Reading the interface between a nanobody and a DUF3284 protein

The target is a DUF3284 domain-containing protein from Bacillota.

Target sequence: MQTTIRLNVNDKDLFEIMERSLLQEVNAQGKKQYKPSDIGKGFSYTKRSGKRQVKVHILNWKKPHLYEARFTSDQDMIEVAYQLDPISDRQVDVTYKEVYRKNGKDKSTFTTRLVEKKAVKQAVRMLKAVEKAIQEDHSS

Starting nanobody sequence: EVQLVESGGGLVQTGDSLRLSCAASGSISGAISVAWFRQAPGKQRELVARVLLSGKTAYADFAKVRFTISRDTAKQTVYLQMSSLRPEDTAVYYCAVLTFFGQYWGQGTQVTVSS

Co-folded model of the target and the binder:
């Protein structure tokens, strides 16, 4: 499932925020302090999400245009992609893609689509919140 | 996941000052914003103040004069200095951090201002 949203921010600023948030999450694990140069395709880490352990594997990392990752637990797998297509130095089209799969069961296409639909709405909500924060940071 | 713990709440009198602290379990230097919210009994949660990535601050109208938000990135801590407290400032105060992947909340600290 995917959606495209236009944001009134530039692609480089948005991708920098994604990178900083990723580094914050990675470095919160407490083992090693990673730098931006350490992040890329093939990079993996484990995080705690509630009571579950989730393995995160970076599938694509092409600054400032593409972030793609796989999140795997013992119960499910999700792949997400954020594709940033610049319109100008002040606008970007963001395409969010998501694939959800539940482990160890026959898939219910109906239930899977409901989960993906909810996740797309949440991704759009977060993108709008990030847009607002960047714009406020840039205003005088 | 960022874990947040607020402290510094309590019972104070009208006109008193109080400093709230929020300790983060990890780095907040890359957060899009760090903020204080409050929720009074029977009311919706409302923004008090926030610090943006650049260090720029923003305040709700009721907080602009009496409250100051700051952060100490070396200690991964966010502060809310409150002065000239009034009974209407009585609320649970929450720390919040916004990242690209989500908004994270502390458990809250109670502030009670008696007349």
């Amino acid at each position: 499932m995917q959606t495209t949203i236009r944001l009134n921010v530039n692609d480089k600023d948005l991708f920098e925020i994604m990178e900083r948030s990723l580094l914050q999450e990675v470095n919160a694990q407490g083992k090693k302090q990673y730098k931006p140069s350490d992040i890329g395709k093939g990079f993996s880490y484990t995080k705690r999400s509630g009571k579950r352990q989730v393995k995160v594997h970076i599938l694509n990392w092409k600054k400032p245009h593409l972030y793609e990752a796989r999140f795997t637990s013992d119960q499910d797998m999700i792949e997400v992609a954020y594709q940033l297509d610049p319109i100008s130095d002040r606008q970007v089209d963001v395409t969010y893609k998501e694939v959800y799969r539940k482990n160890g069961k026959d898939k219910s296409t109906f239930t899977t689509r409901l989960v993906e639909k909810k996740a797309v709405k949440q991704a759009v909500r977060m993108l709008k919140a990030v847009e607002k924060a960047i714009q406020e940071d840039h205003s005088s | 996941e960022v874990q947040l713990v607020e402290s510094g709440g309590g019972l104070v009198q009208t006109g008193d000052s109080l400093r709230l602290s929020c300790a983060a379990s990890g780095s907040i230097s890359g957060a899009i914003s760090v903020a204080w919210f409050r929720q009074a009994p029977g009311k919706q949660r409302e923004l008090v103040a926030r610090v943006l990535l650049s260090g720029k601050t923003a305040y709700a109208d009721f907080a602009k004069v009496r409250f100051t938000i700051s952060r100490d990135t070396a200690k991964q801590t966010v502060y809310l200095q409150m002065s000239s407290l009034r009974p209407e400032d009585t609320a649970v105060y929450y720390c919040a951090v916004l990242t690209f992947f989500g908004q994270y909340w502390g458990q809250g600290t109670q502030v009670t201002v008696s007349s």

Every structure and binding effect here is a computational prediction, and none comes from an experiment.

The first variant changes the binder's Lys56 to Arg in CDR2 and Thr99 to Lys in CDR3, numbering sequentially along the chain. Its predicted affinity stays about level with the starting design. Lys56 only brushes the target's C-terminal end, whereas Arg56 hydrogen-bonds to the backbone of target Asp137 and rests on Ser140. Lys99, like the threonine, hardly reaches the target. A new hydrogen bond need not bring a net gain, and the starting design remains the current lead.

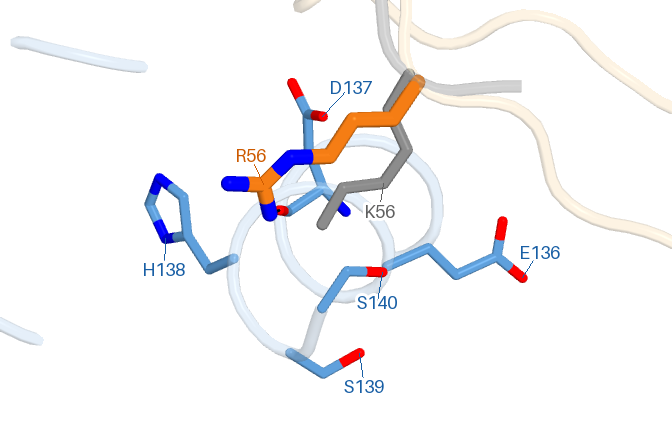
Lys56 to Arg near target Asp137 and Ser140, with the old side chain in gray, the new one in orange and target residues in blue. The close-ups each come from a single predicted structure, whose polar contacts are dashed; the text goes by what most predictions agree on, which may be fewer bonds.

Adding Ile28 to Val in CDR1 and Leu52 to Glu in CDR2 should make binding weaker. Ile28 only grazes target Gln24, but Leu52 lies against the target's Glu136 and Asp137. The variant cannot be placed reliably, so its contacts are unknown. A glutamate beside these acidic residues plausibly suffers charge repulsion, although the valine may also contribute.

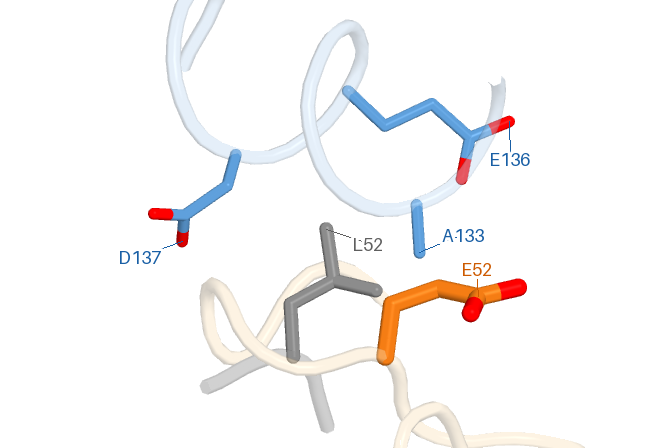
Leu52 to Glu, with target Ala133, Glu136 and Asp137.

Lys56 to Asn with Phe101 to Thr greatly reduces predicted binding. In the current lead, Phe101 of CDR3 sits against the target's Ser21, Leu22 and Tyr67, while Lys56 is peripheral. No dependable binding arrangement emerges. Replacing a broad aromatic ring with a small polar side chain is the likelier cause, since threonine cannot cover the same surface.

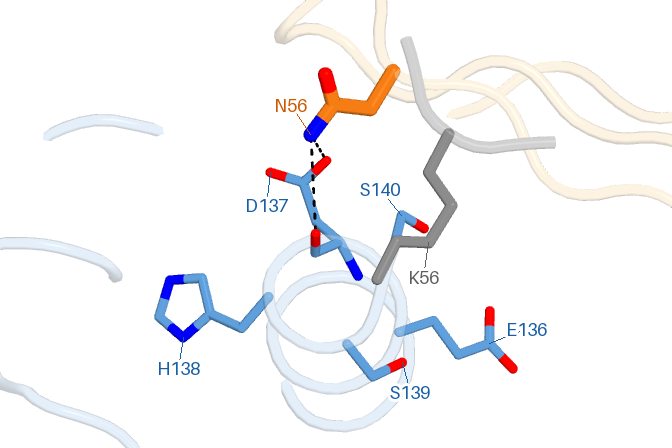
Lys56 to Asn, with target residues Glu136 through Ser140.

For the variant with Leu52 to Phe and Phe100 to Gln, predicted affinity stays roughly level. Phe100 of CDR3 normally occupies a hydrophobic patch formed by target Leu14, Ile17, Met18, Tyr82 and Leu127. Gln100 instead hydrogen-bonds to the target's Tyr67 and, through a backbone interaction, Tyr82. Phe52 lies on target Ala133 and Glu136. The whole binder shifts, gaining contacts through Gly30, Leu53 and Lys56 while Phe101 leaves target Ser21 and Leu22. This looks like a trade between arrangements, and neither substitution is kept.

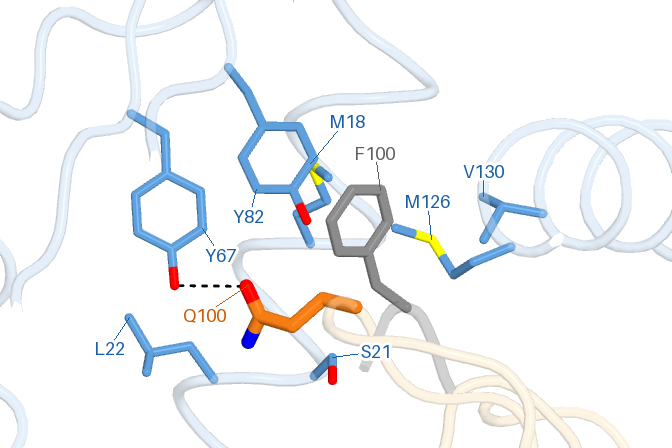
Phe100 to Gln, with target Met18, Ser21, Tyr67 and Tyr82.

Combining Lys56 to Ser with Phe101 to Trp is expected to weaken binding. Serine removes a lightly engaged positive charge, and tryptophan enlarges the ring that meets target Ser21, Leu22 and Tyr67. The modelled complex is too uncertain to inspect. One possibility is that this site needs a particular shape, so being aromatic is not enough.

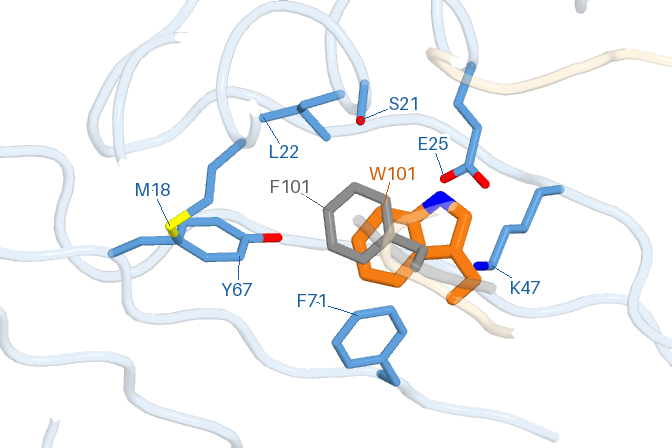
Phe101 to Trp, with target Met18, Ser21, Leu22 and Tyr67.

Leu52 to Pro together with Lys56 to Arg reduces predicted binding, and leaves the binder's position unresolved. Arg56 was tolerated in the first variant, which directs suspicion toward the proline. It has less reach than leucine toward target Glu136 and Asp137, and it restricts the backbone and removes an amide hydrogen, which could distort CDR2.

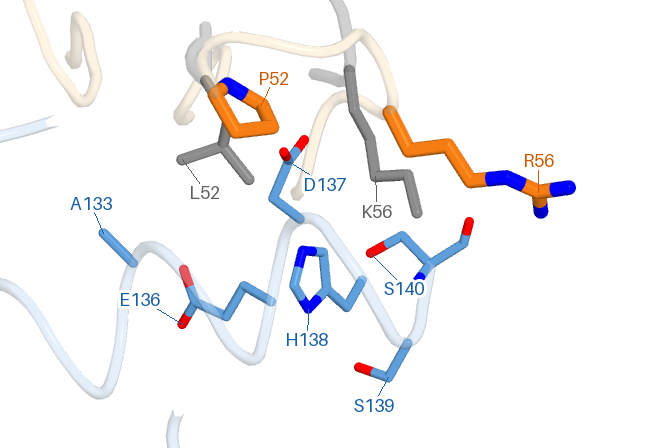
Leu52 to Pro and Lys56 to Arg, with target Ala133 and Glu136 through Ser140.

With Gly30 to Asp in CDR1 and Phe101 to Met, predicted affinity falls. Gly30 sits just within reach of target Arg20 and Gln24, and no trustworthy model shows whether aspartate pairs with the arginine. Methionine is hydrophobic, but its flexible chain may replace a flat ring poorly against target Leu22 and Tyr67. Either substitution could be responsible.

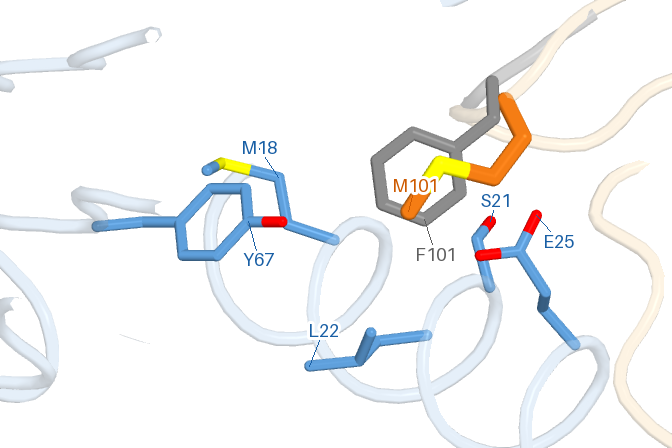
Phe101 to Met, with target Ser21, Leu22 and Tyr67.

Introducing Gly30 to Lys and Leu52 to Pro should make binding much weaker. The new contacts cannot be established. Proline again replaces the leucine lying on target Glu136 and Asp137, and lysine brings a positive charge near target Arg20. Loop distortion and repulsion may therefore be acting together.

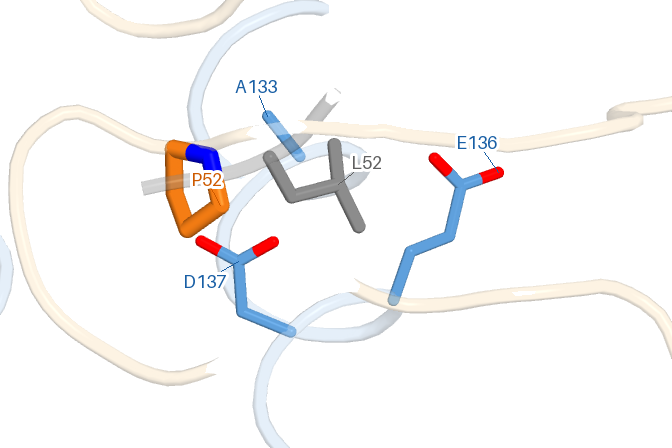
Leu52 to Pro, with target Ala133, Glu136 and Asp137.

Ala58 to Lys in CDR2 with Thr99 to Asp does essentially nothing to predicted binding. Lys58 reaches target Glu136, where alanine made no steady contact, and Asp99 settles against target Ser21. The binder's Gly30 and Lys56 also gain hydrogen bonds, to target Gln24 and Asp137 respectively. The contacts do not explain the lack of improvement, and the starting design is still the current lead.

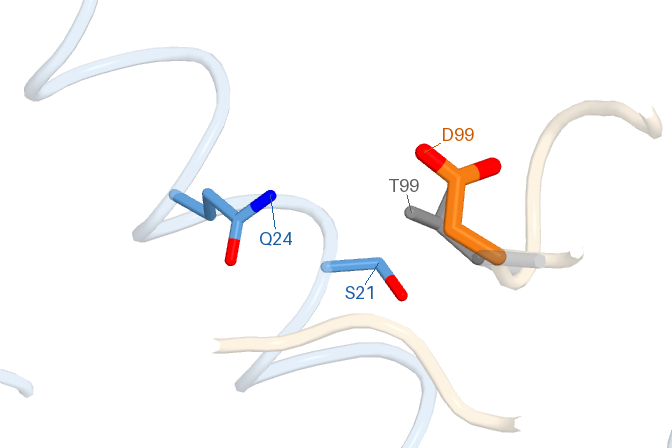
Thr99 to Asp, with target Ser21 and Gln24.

For the variant with Gly30 to Ser and Thr99 to Asn, predicted affinity rises. Both positions previously only skimmed the target. Ser30 now rests on target Arg20, while Asn99 lies against Ser21 and hydrogen-bonds to Gln24 and Glu25. The binder's Phe101 and Tyr104 also engage target Glu25. A neutral amide can both donate and accept hydrogen bonds, which may suit this polar surface better than lysine or aspartate, though Ser30 could share the credit. Both substitutions enter the current lead.

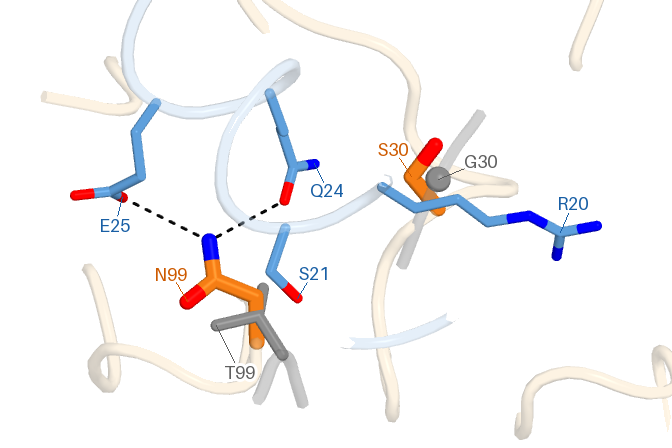
Thr99 to Asn and Gly30 to Ser, with target Arg20, Ser21, Gln24 and Glu25.

Adding Ser29 to Asp in CDR1 and Phe100 to Leu should leave binding about the same. Asp29 gains a backbone hydrogen bond with target Arg20, which serine scarcely touched. Leu100 retains the phenylalanine's contacts with target Met18, Leu127 and Val130 and its backbone bond to Ser21. It gives up target Tyr82, which the binder's Phe101 picks up. Leucine seems to cover much of this hydrophobic patch adequately, but the current lead is unchanged.

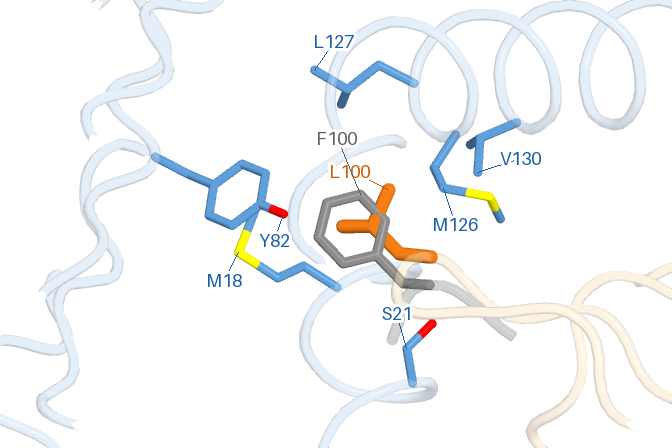
Phe100 to Leu, with target Met18, Tyr82, Leu127 and Val130.

Ser54 to Asp in CDR2 with Val97 to Thr in CDR3 sharply reduces predicted binding. Ser54 hydrogen-bonds to target Asp137 through both backbone and side-chain interactions, whereas Val97 is only marginally near target Gln24. The variant finds no convincing placement. Aspartate would replace a hydroxyl donor with a negative charge facing another carboxylate, making it the stronger suspect.

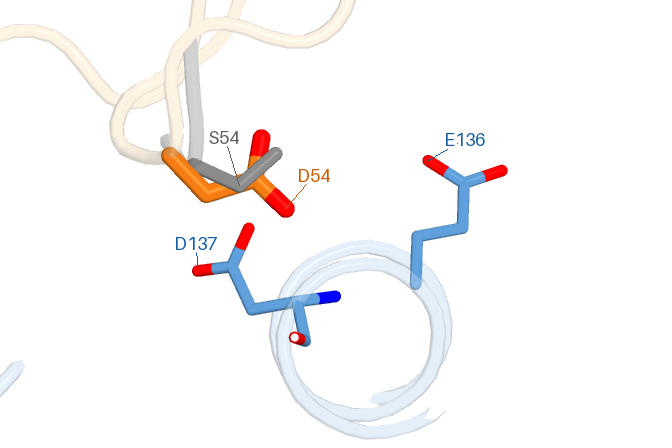
Ser54 to Asp beside target Glu136 and Asp137, with the variant laid onto the earlier design's pose.

With Ala31 to Phe and Ile32 to Leu, both in CDR1, predicted affinity rises sharply. Phe31 lies against target Gln24, which alanine hardly reached. Leu32 keeps isoleucine's contacts with target Ile17 and Val130 and extends to Ala133 and Ile134. Leucine branches farther from the backbone, which may fit these helical surfaces better. Elsewhere, the binder's Lys56 gains hydrogen bonds to target Ser139 and Phe100 reaches target Leu14, while Val2, Leu53 and Phe101 each give up some contact. Fuller packing probably explains the gain, which belongs to the pair, and both substitutions join the current lead.

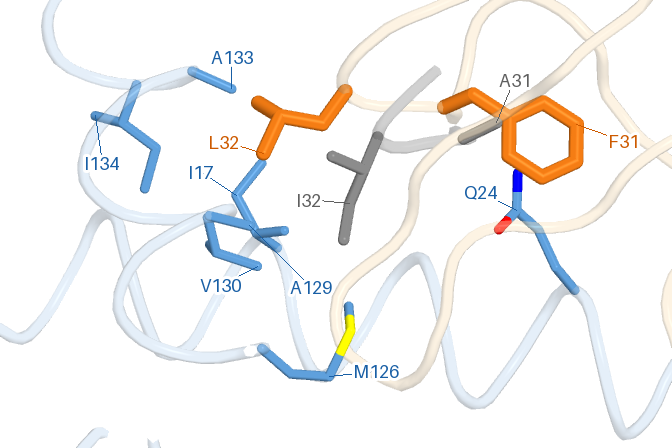
Ala31 to Phe and Ile32 to Leu, with target Ile17, Gln24, Val130, Ala133 and Ile134.

Adding Leu52 to Tyr alone should make binding tighter. Tyrosine keeps leucine's contacts with target Glu136 and Asp137, reaches Ala133, and hydrogen-bonds to Glu136. The binder's Arg50 loses its salt bridge to that glutamate, while Lys56 settles against target Asp137. A ring tipped with a hydroxyl appears well matched to this helix, covering surface while offering a donor to an acidic group. Tyr52 is carried into the current lead.

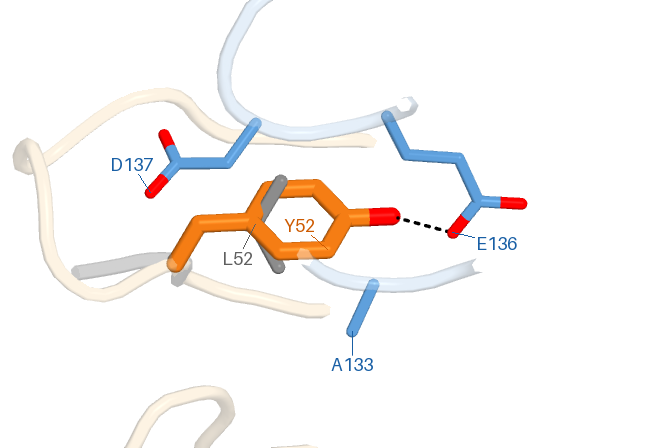
Leu52 to Tyr, with target Ala133, Glu136 and Asp137.

Phe101 to His reduces predicted binding. In the current lead, the phenylalanine contacts target Met18, Ser21, Leu22 and Tyr67. Histidine stays on Ser21, hydrogen-bonds to its backbone and touches Glu25, but lets go of the others. This isolated substitution suggests that the nonpolar packing is worth more than the new polar contact.

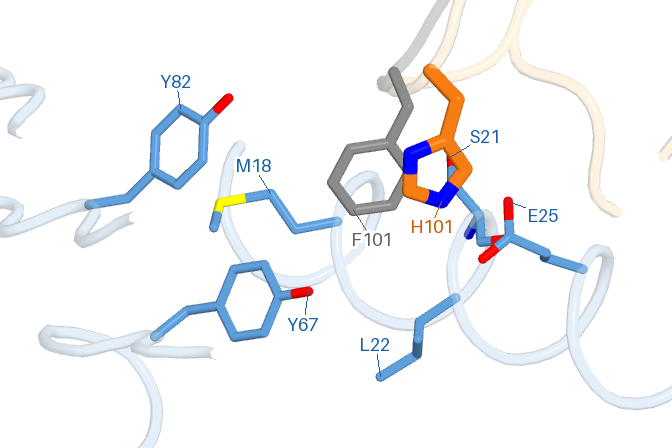
Phe101 to His, with target Met18, Ser21, Leu22, Glu25 and Tyr67.

For the variant with Tyr52 to Phe and Phe101 to Gln, predicted affinity falls steeply. Phe52 preserves the packing on target Ala133, Glu136 and Asp137 but cannot make tyrosine's hydrogen bond, and the binder's Arg50 regains its salt bridge. Gln101 retains only target Ser21, and neighbouring Phe100 loses target Leu14. The lost hydrophobic packing echoes the histidine variant, although the missing hydroxyl may add to the cost.

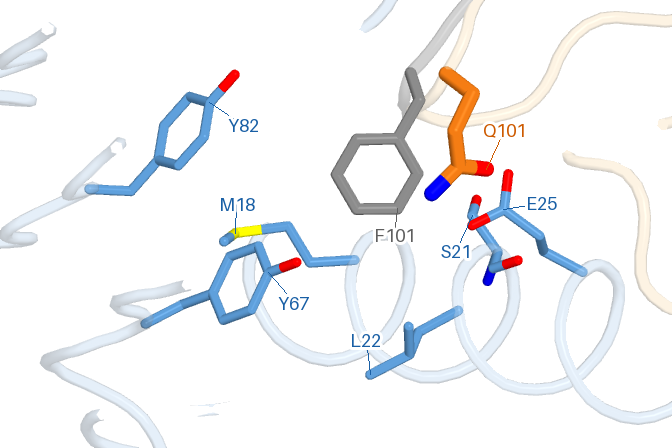
Phe101 to Gln, with target Met18, Ser21, Leu22 and Tyr67.

Introducing Ser54 to Val and Phe101 to Trp is expected to weaken binding greatly. There is no reliable model of the contacts. Valine lacks the hydroxyl that serine offers target Asp137, and tryptophan may fit poorly among target Met18, Leu22 and Tyr67. With both CDR2 and CDR3 altered, the loss cannot be apportioned.

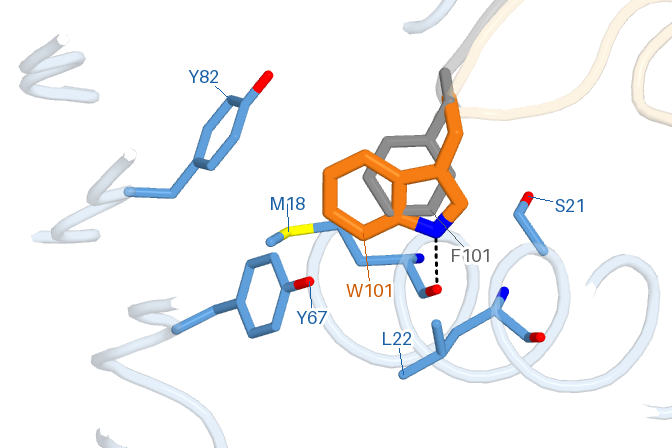
Phe101 to Trp, with target Met18, Leu22, Tyr67 and Tyr82.

Ser54 to Asn on its own sharply reduces predicted binding. Asparagine keeps the backbone interaction with target Asp137, but trades serine's other hydrogen bond for bonds to the backbone of Glu136 and Asp137. The binder's Tyr52 loses its hydrogen bond to target Glu136 and its packing on Asp137, and Leu32 loses target Ile134. The larger side chain seems to unsettle its neighbours. Alongside the aspartate and valine variants, this suggests that both serine's small size and its hydroxyl matter.

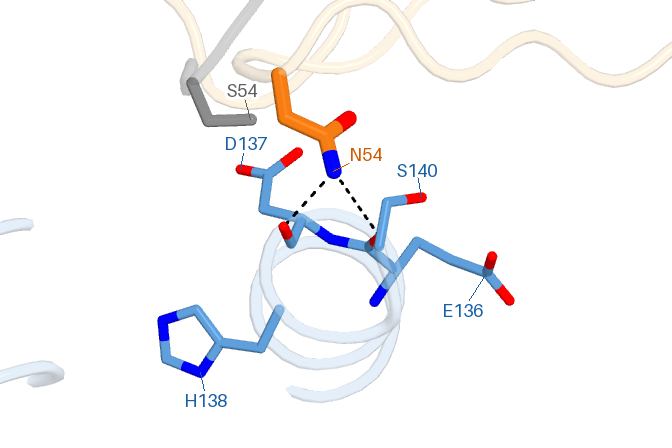
Ser54 to Asn, with target Glu136, Asp137, His138 and Ser140.

The best design overall carries Gly30 to Ser, Ala31 to Phe, Ile32 to Leu, Leu52 to Tyr and Thr99 to Asn. It is predicted to bind far better than the starting nanobody, and its interface is modelled with confidence.

Final sequence: EVQLVESGGGLVQTGDSLRLSCAASGSISSFLSVAWFRQAPGKQRELVARVYLSGKTAYADFAKVRFTISRDTAKQTVYLQMSSLRPEDTAVYYCAVLNFFGQYWGQGTQVTVSS

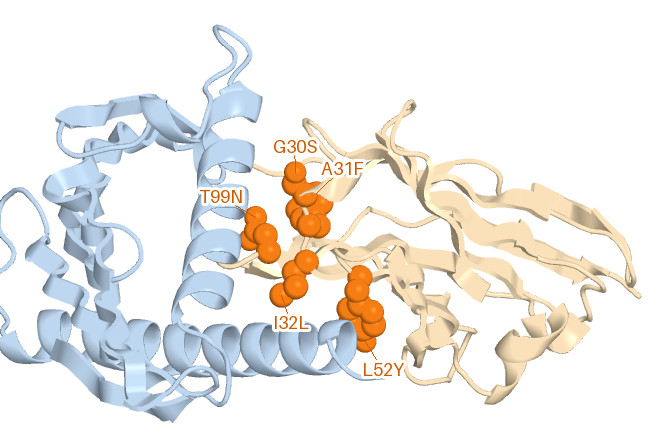
The whole final complex, with the target in pale blue, the binder in pale orange and side chains that differ from the start as orange spheres.

Against this target, the predictions favor hydrophobic packing bordered by well-fitted polar contacts. Binder position 101 does best as phenylalanine against target Met18, Ser21, Leu22 and Tyr67; every variant replacing it fares worse, though only histidine is tried alone. Phe100 covers the adjoining patch around target Leu14, Ile17, Met18, Tyr82 and Leu127 but is more forgiving, with leucine, or glutamine in a shifted complex, tolerated in paired substitutions. In CDR1, the favored pair is Phe31 on target Gln24 and Leu32 against target Ile17, Val130, Ala133 and Ile134.

At the target's acidic Glu136 and Asp137, the predictions favor tyrosine at binder position 52 and serine at 54, supplying a ring for packing and hydroxyls for hydrogen bonding, with Lys56 reaching toward target Ser139. Near target Arg20, Ser21 and Gln24, they favor the neutral polar pair Ser30 and Asn99. They argue against acidic residues at 52 or 54, proline at 52, anything larger than serine at 54, and giving up the packing of Phe101 for an extra hydrogen bond.